# Substitutions in an antibody Fv directed at a PepSY domain

The target, a PepSY domain-containing protein from Rhodobacterales, presents a sheet on which acidic, basic and aromatic side chains lie close together. Covering such a surface strips water from charged groups, a cost that a binder must repay without bringing like charges together.

Target sequence: MRHSLKLLALALTLPAAAAFASDSAPSAETQAKIRDLLTGQGYEVRKIESEDGQYEAYAVKDGKKYEVYLNGKLEVVKVKEDD

Starting Fv: VH: EVQLVESGGGLVQPGGSLRLSCAASGFTISDYYMNWVRQAPGKGLEWVGEIKLGLDPVTTHYAESVKGRFTISRDDSKNSLYLQMNSLKTEDTAVYYCARRGRRGGSGGSDEEKAAPWGQGTTVTVSS VL: DIVMTQTPLSLSVTPGQPASISCKSSQSVEGYFGDLDLNWVLQKPGQSPQRLIYEASNRDSGVPDRFSGSGSGTDFTLKISRVEAEDVGVYYCMQSFRHWTFGQGTKLEIK

A model of the two together, with the target as the first chain:
Amino acid sequence: MRHSLKLLALALTLPAAAAFASDSAPSAETQAKIRDLLTGQGYEVRKIESEDGQYEAYAVKDGKKYEVYLNGKLEVVKVKEDD
Amino acid sequence: EVQLVESGGGLVQPGGSLRLSCAASGFTISDYYMNWVRQAPGKGLEWVGEIKLGLDPVTTHYAESVKGRFTISRDDSKNSLYLQMNSLKTEDTAVYYCARRGRRGGSGGSDEEKAAPWGQGTTVTVSS
Amino acid sequence: DIVMTQTPLSLSVTPGQPASISCKSSQSVEGYFGDLDLNWVLQKPGQSPQRLIYEASNRDSGVPDRFSGSGSGTDFTLKISRVEAEDVGVYYCMQSFRHWTFGQGTKLEIK
Repeated sequence: MRHSLKLLALALTLPAAAAFASDSAPSAETQAKIRDLLTGQGYEVRKIESEDGQYEAYAVKDGKKYEVYLNGKLEVVKVKEDD
Repeated sequence: EVQLVESGGGLVQPGGSLRLSCAASGFTISDYYMNWVRQAPGKGLEWVGEIKLGLDPVTTHYAESVKGRFTISRDDSKNSLYLQMNSLKTEDTAVYYCARRGRRGGSGGSDEEKAAPWGQGTTVTVSS
Repeated sequence: DIVMTQTPLSLSVTPGQPASISCKSSQSVEGYFGDLDLNWVLQKPGQSPQRLIYEASNRDSGVPDRFSGSGSGTDFTLKISRVEAEDVGVYYCMQSFRHWTFGQGTKLEIK
């Protein structure tokens, strides 16, 4: 859990000070939840974006690139390999 | 073989409305980002808008020149994309293409998944 | 919006000679996986557009190897090593990192 706290602190240091609500990164708490979920599924997460209360994660798993879509309840609803 | 076929173009007066259709075959339309692109007579290509993958709610984006007037939608049961055009202007006169975003290169994917097809276009003329 | 600027806008080439088209983006078109979301699209006379090159340098299936794409950052180039009569048309660079934007187009003609 020490690594999770450090990741949370890094997420808190993201320069979201000029954040724009419609297309900015999700909150640090939401990003941490999504990272924990996807890391537990074997993904290395490169970027998380939000739009209209939904989420898209750009992630690598087993050397393959994926776009992972999550709904507002943070459930994975679609995975597309981004060759 | 993946294909896109546009239809619904025609002559319409300024302020009028028109609905374009794009029928997809050879792939499931909701698995791909889809785009509308237009070309005014003698001009270059101009992006009109996009619809993202089959999420609920589905996310769409539009060029500033059409925002608030055009709406992109999809009917998964008919494997078809639509462009509803309202409050049409003479500047909207163009050939309208639907186009699929192709998959990027990578470790997998069939020839069909890698393809980036464009339709043959449908002509919209807005004239008083 | 990411502005794409092509040069030249018109090119007249003797068959068998090389051609080169430049495309400059107003900002990076590098995707989140490090790939370059830069495409080249050809519209032959009377036809719909067709993609030739994706990810800056990858030829689509069926595209002759005389076509090559290169570039990095914001500067991209399409080269045709030996122009043939079938290559006439308008060439567009296009970025797909964000909502698509196109260059102005380069009309290639045979002289």

Structures and binding effects alike are computed, not measured, and may be mistaken. Binder residues carry the prefix H: (heavy chain) or L: (light chain), and target residues carry none. Numbering is sequential along each chain, not by an antibody scheme. Each candidate derives from the working design, the best so far.

## H:Y33→R and H:L53→Y

With the starting design as the baseline, this pair raises predicted affinity. H:R33 exchanges a hydrogen bond to Y69 for salt bridges with E56 and E67. H:Y53 still rests against Y69 and K80 and adds hydrogen bonds to E67 and D83, although the H:D31 salt bridge to K78 disappears. A cation beside two carboxylates plausibly helps, but neither substitution is tested alone. Both are carried forward.

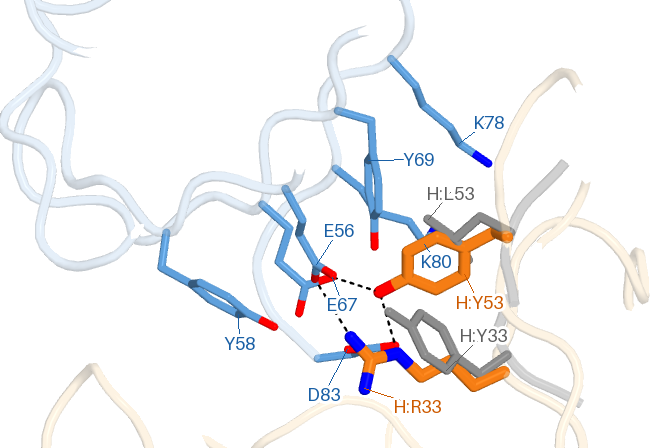
H:Y33→R and H:L53→Y near E56, E67, Y69 and K80, with old side chains gray, new ones orange and target residues blue. The close-ups each come from a single predicted structure, whose polar contacts are dashed; a bond that most other predictions lack is treated as absent in the text.

## H:R104→N and L:Y32→R

Predicted engagement of the target wanes in this candidate. H:N104 loses the salt bridge to D82 and only grazes K65. L:R32 contacts Y58 but gives up the tyrosine's contacts with K47 and E49, and L:R98 also releases E49. Either set of losses could explain the decline, and the pair is dropped.

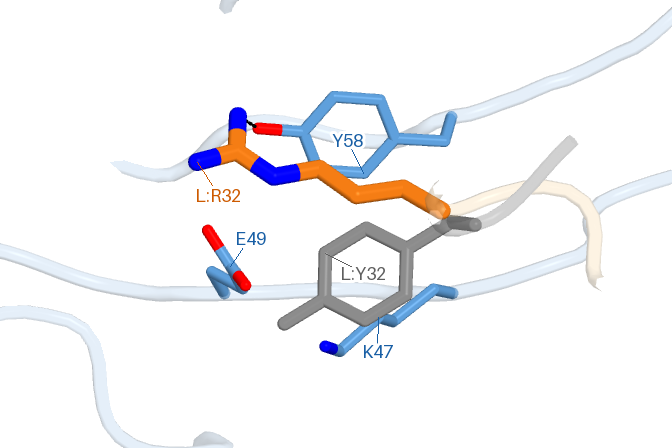
L:Y32→R beside K47, E49 and Y58.

## H:R103→K and L:F33→S

Against the working design, modelled binding is far weaker, and the complex cannot be placed reliably. H:R103 had rested on D83, while L:F33 had covered R46, Y58, A59, V60, K65 and D82. Serine is probably too small and polar to replace that ring.

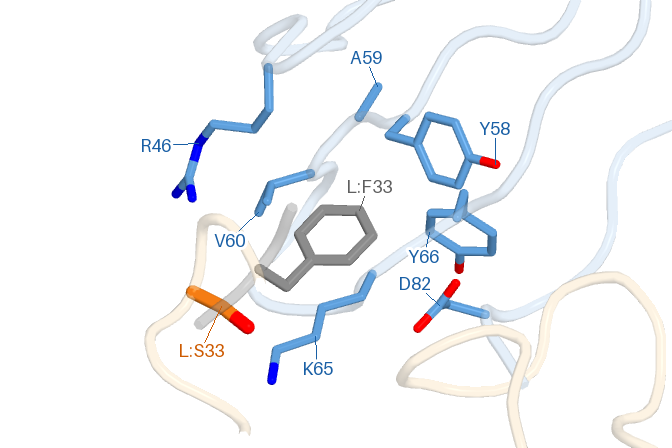
L:F33→S among R46, Y58, V60 and K65, overlaid on the earlier pose.

## H:Y53→L and H:R101→E

Relative to the working design, these substitutions raise expected affinity. The restored leucine trades hydrogen bonds to E67 and D83 for packing across Y69, K78 and K80. H:R101 had only brushed D83, and H:E101 has no stable target partner, so any contribution is presumably indirect.

Elsewhere, H:D31 regains K78, H:R33 adds hydrogen bonds to Y58 and Y69, and H:R103 no longer crowds the like-charged K80. These gains may outweigh the lost contacts of H:R104 and L:F33 with D82. The candidate becomes the working design.

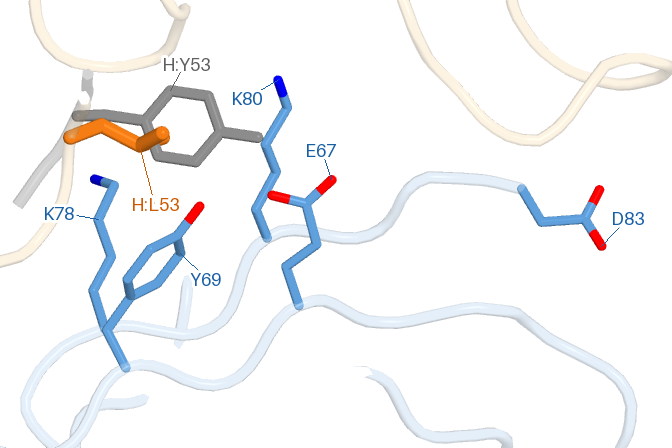
H:Y53→L beside Y69, K78 and K80.

## H:L53→Y and H:S107→T

Computed engagement declines with this pair. H:Y53 gains a hydrogen bond to E67 but leaves K78, while position H:107 skims D83 as before. H:R33 loses its bonds to Y58 and Y69, and H:R103 again approaches K80. This reversal suggests that leucine suits the surrounding network better, and it is retained.

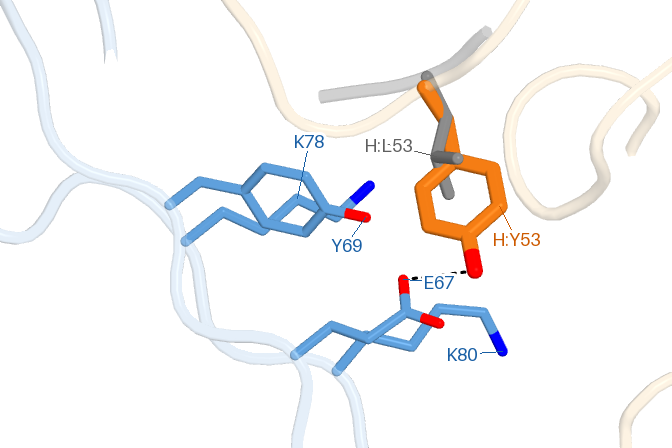
H:L53→Y near E67, Y69 and K80, with the old binder laid onto the new pose.

## H:R103→Y and H:S107→I

Compared with the working design, predicted binding is much weaker, with no dependable geometry. H:R103 had hydrogen-bonded to the backbone of D82 and D83, whereas H:S107 scarcely reached D83. Two less polar side chains may suit this acidic terminus poorly.

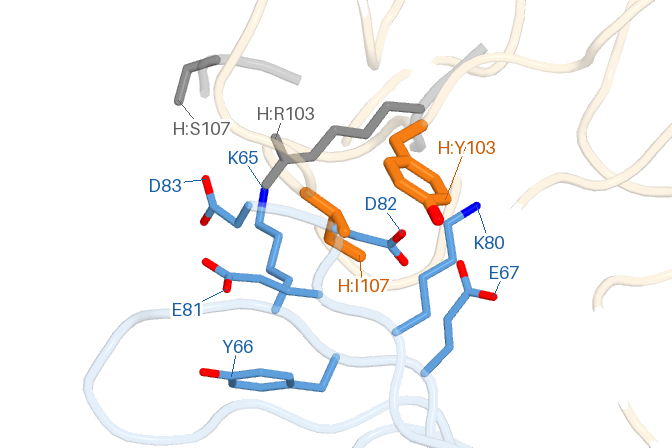
H:R103→Y and H:S107→I near K80, D82 and D83, overlaid on the earlier pose.

## H:T59→E and L:F33→L

Taking the working design as the baseline, the pair sharply lowers modelled affinity and leaves the binding mode uncertain. H:T59 had lain against E51, where glutamate would invite repulsion. Leucine keeps L:33 hydrophobic but lacks the flat ring that met Y58 and V60. Either could be responsible.

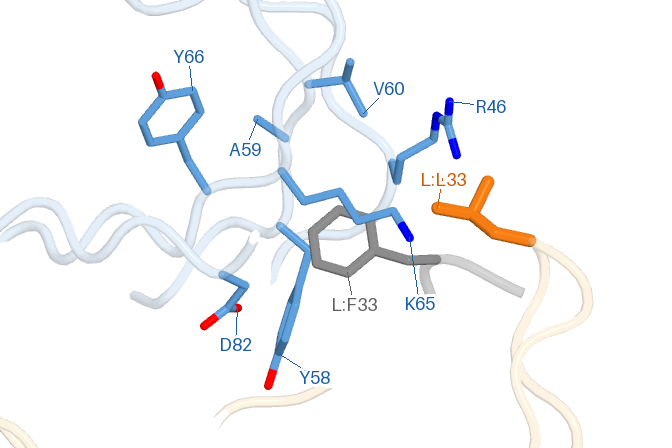
L:F33→L beside R46, Y58 and V60, overlaid on the earlier pose.

## H:D31→N and L:F33→L

Engagement is predicted to fall steeply, and no trustworthy arrangement emerges. Neutral asparagine cannot reproduce the H:D31 salt bridge to K78. A second large loss with L:L33 casts suspicion on removing the ring, though again without isolating it.

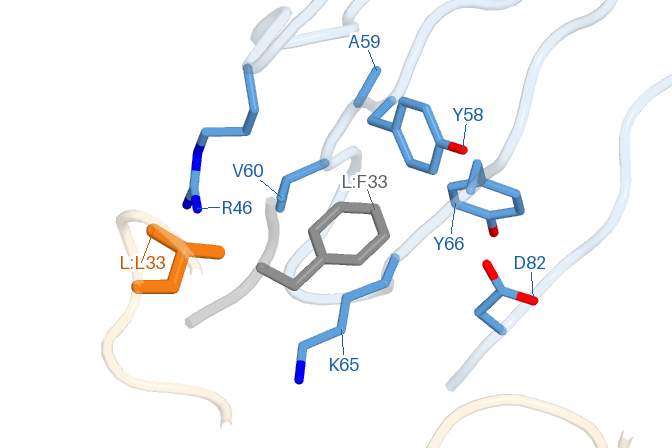
L:F33→L near Y58, A59 and K65, superposed on the earlier pose.

## H:D31→Q and H:L53→I

Set against the working design, computed binding is far weaker, and the new contacts are unresolved. Both original residues touched K78 and K80. Glutamine removes a complementary charge and isoleucine branches closer to the backbone, so together they may disturb the hold on these lysines.

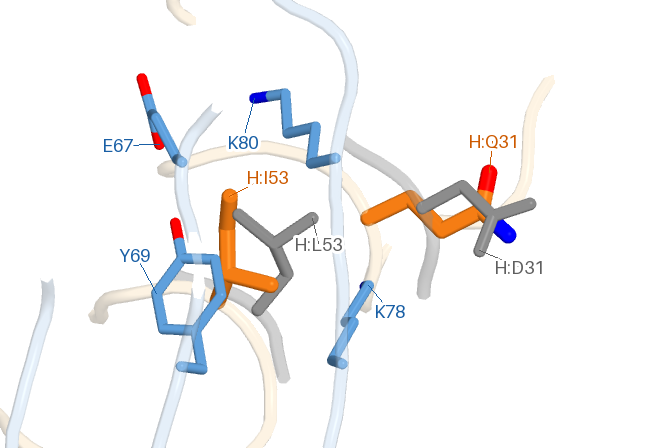
H:D31→Q and H:L53→I near Y69, K78 and K80.

## L:Y32→L and L:F33→Y

These substitutions greatly lower predicted affinity from the working design's level, leaving the orientation in doubt. Leucine cannot supply the hydrogen bond from L:Y32 to E49, and may fit less well against K47 and Y58. At L:33, the added hydroxyl may be hard to accommodate near A59 and V60.

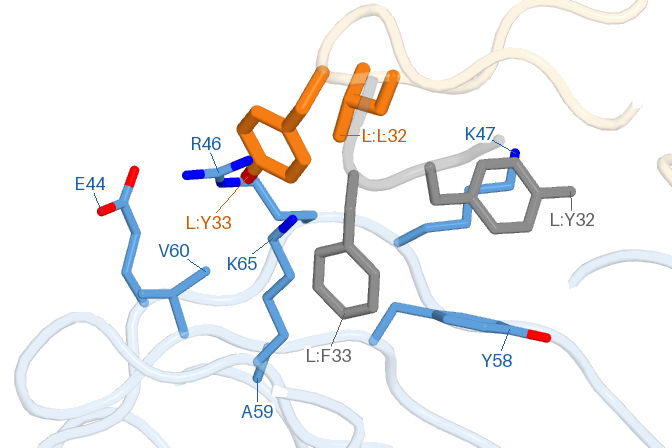
L:Y32→L and L:F33→Y near R46, K47, Y58 and V60, overlaid on the earlier pose.

## H:L53→P and L:R98→K

Modelled engagement wanes markedly. L:K98 preserves the salt bridge to E49, whereas H:P53 keeps Y69 but loses K78 and K80. Hydrogen bonds from H:D31 to K80 and H:R104 to Y58 also vanish, despite new contacts at E51 and Q54. Proline, short and conformationally restrictive, is the likelier cause.

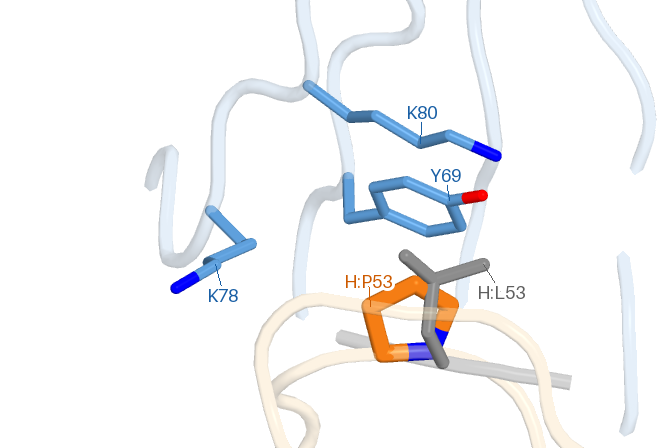
H:L53→P beside Y69, K78 and K80.

## H:Y32→F and L:R98→L

Versus the working design, expected binding is much weaker, without a credible bound structure. H:Y32 had only slight contact with K80, but L:R98 had paired with E49. Replacing that cation with a hydrocarbon is the readier explanation, although a structural role for the tyrosine hydroxyl remains possible.

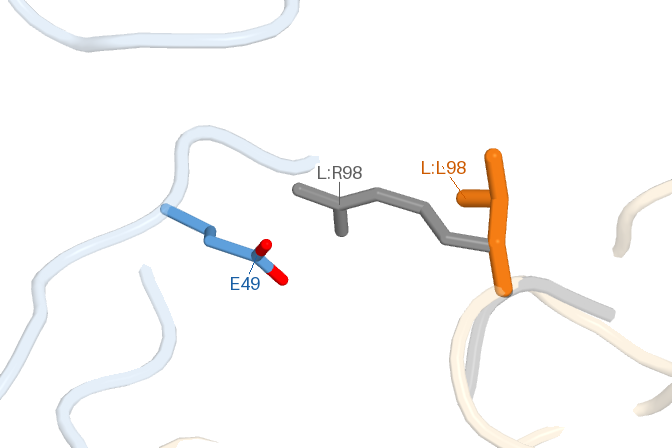
L:R98→L opposite E49, overlaid on the earlier pose.

## H:R103→K and L:F33→E

With the working design as reference, the pair lowers computed affinity severely, and its placement is unreliable. Lysine may not reproduce arginine's hydrogen bonds to the D82 and D83 backbone. Glutamate puts a charge where phenylalanine met Y58, A59 and V60, probably a costly exchange even with R46 and K65 nearby.

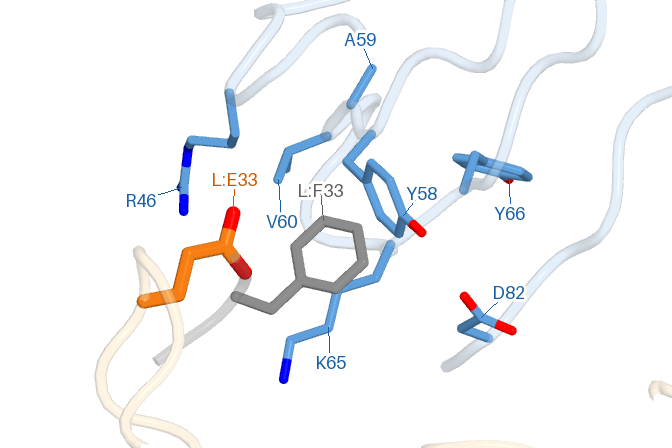
L:F33→E among R46, Y58, V60 and K65, superposed on the earlier pose.

## H:L55→A and L:Y32→V

Predicted engagement drops sharply, with no well-defined complex. H:L55 had leaned on Q54 and Y69, and L:Y32 on K47, E49 and Y58. Shortening both presumably removes packing from two regions at once.

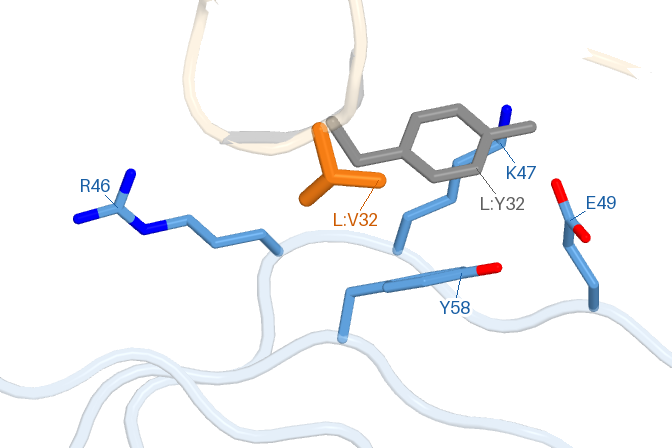
L:Y32→V beside K47, E49 and Y58.

## H:G54→Y and L:D35→E

Against the working design, modelled binding is stronger. Where glycine made only glancing contact, H:Y54 lies against Y69, K78 and K80. Position L:35 has no persistent target contact before or after.

H:R103 gains a hydrogen bond to the E81 backbone, while H:L53 leaves K78 and the salt bridges of H:D31 and L:R98 are lost. Aromatic packing on tyrosine and lysine side chains plausibly compensates, though an indirect effect of L:E35 is not excluded. Both substitutions enter the working design.

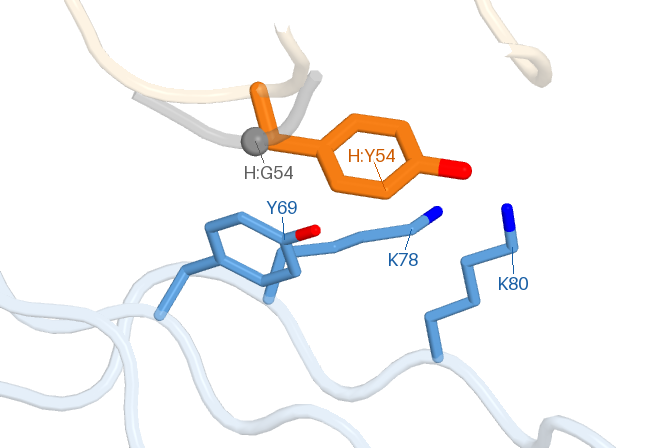
H:G54→Y beside Y69, K78 and K80.

## H:R104→K and L:F33→G

From this new baseline, the pair greatly lowers expected affinity, and no convincing pose is found. H:R104 had both packed against and hydrogen-bonded to Y58, which lysine, lacking a planar end group, may do less well. Glycine removes the entire side chain that spanned R46, Y58 and V60.

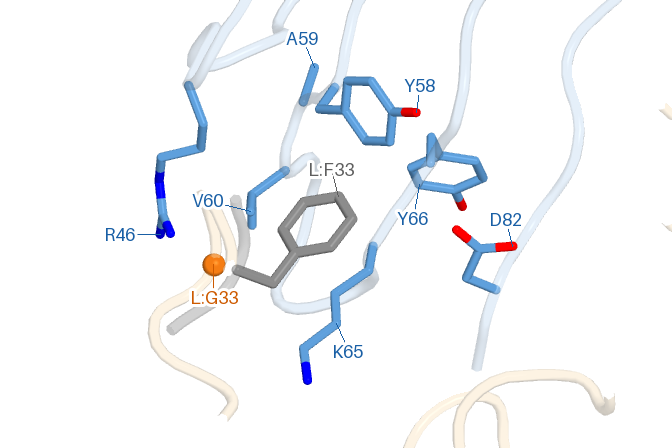
L:F33→G near R46, Y58 and V60, overlaid on the earlier pose.

## H:R103→Y and H:G105→K

Computed engagement weakens. H:Y103 rests on K80 instead of bonding to the E81 and D83 backbone, and H:K105 loses glycine's backbone hydrogen bond to K65. H:R104 gains salt bridges to E67 and D82 but loses its bond to Y58, as H:D31 does to K80. The added ion pairs apparently fail to compensate, and the working design stands.

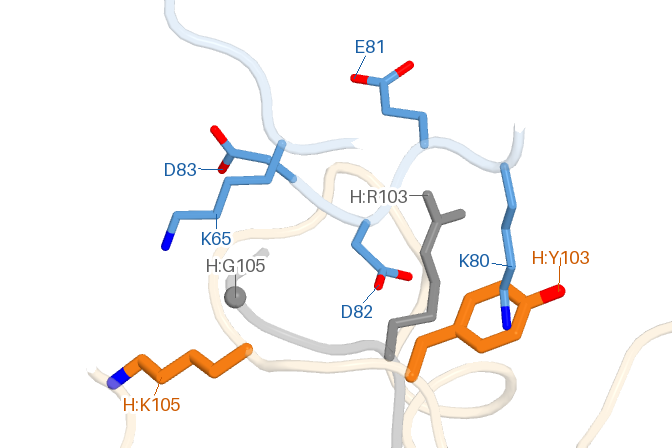
H:R103→Y and H:G105→K near K65, K80, E81 and D83.

## The resulting design and the target's preferences

The best design overall combines H:Y33→R, H:G54→Y, H:R101→E and L:D35→E. It is predicted to bind far better than the starting Fv, with moderate confidence in its interface.

Final Fv: VH: EVQLVESGGGLVQPGGSLRLSCAASGFTISDYRMNWVRQAPGKGLEWVGEIKLYLDPVTTHYAESVKGRFTISRDDSKNSLYLQMNSLKTEDTAVYYCAREGRRGGSGGSDEEKAAPWGQGTTVTVSS VL: DIVMTQTPLSLSVTPGQPASISCKSSQSVEGYFGELDLNWVLQKPGQSPQRLIYEASNRDSGVPDRFSGSGSGTDFTLKISRVEAEDVGVYYCMQSFRHWTFGQGTKLEIK

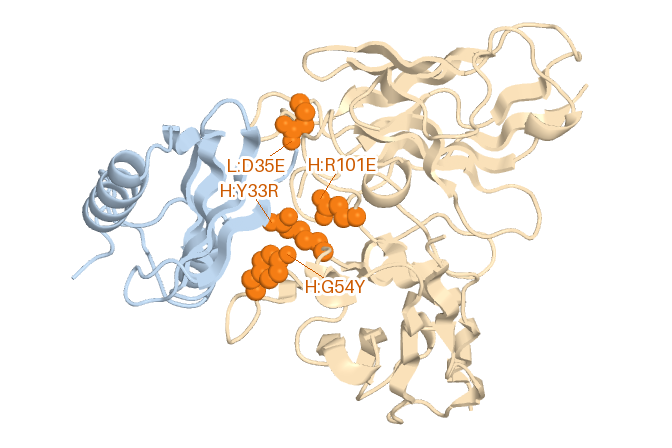
The final complex, with the target pale blue, the binder pale orange and side chains differing from the start as orange spheres.

The predictions favor cations facing the acidic regions: H:R33 at E56 and E67, H:K52 at E49, E51 and E56, and H:R103 along the terminal backbone. Around Y69, K78 and K80, they favor hydrophobic and aromatic packing from H:L53, H:Y54 and H:L55. Around Y58, they favor H:R104 and the two rings of L:Y32 and L:F33.

Because substitutions come in pairs, these assignments remain inferences. Even so, every candidate that replaces L:F33, whether with a small, aliphatic, acidic or hydroxylated aromatic residue, is predicted to bind far more weakly. The predictions also discourage replacing L:Y32 or H:R103, placing proline or isoleucine at H:53, and trading established packing or backbone hydrogen bonds merely for more salt bridges.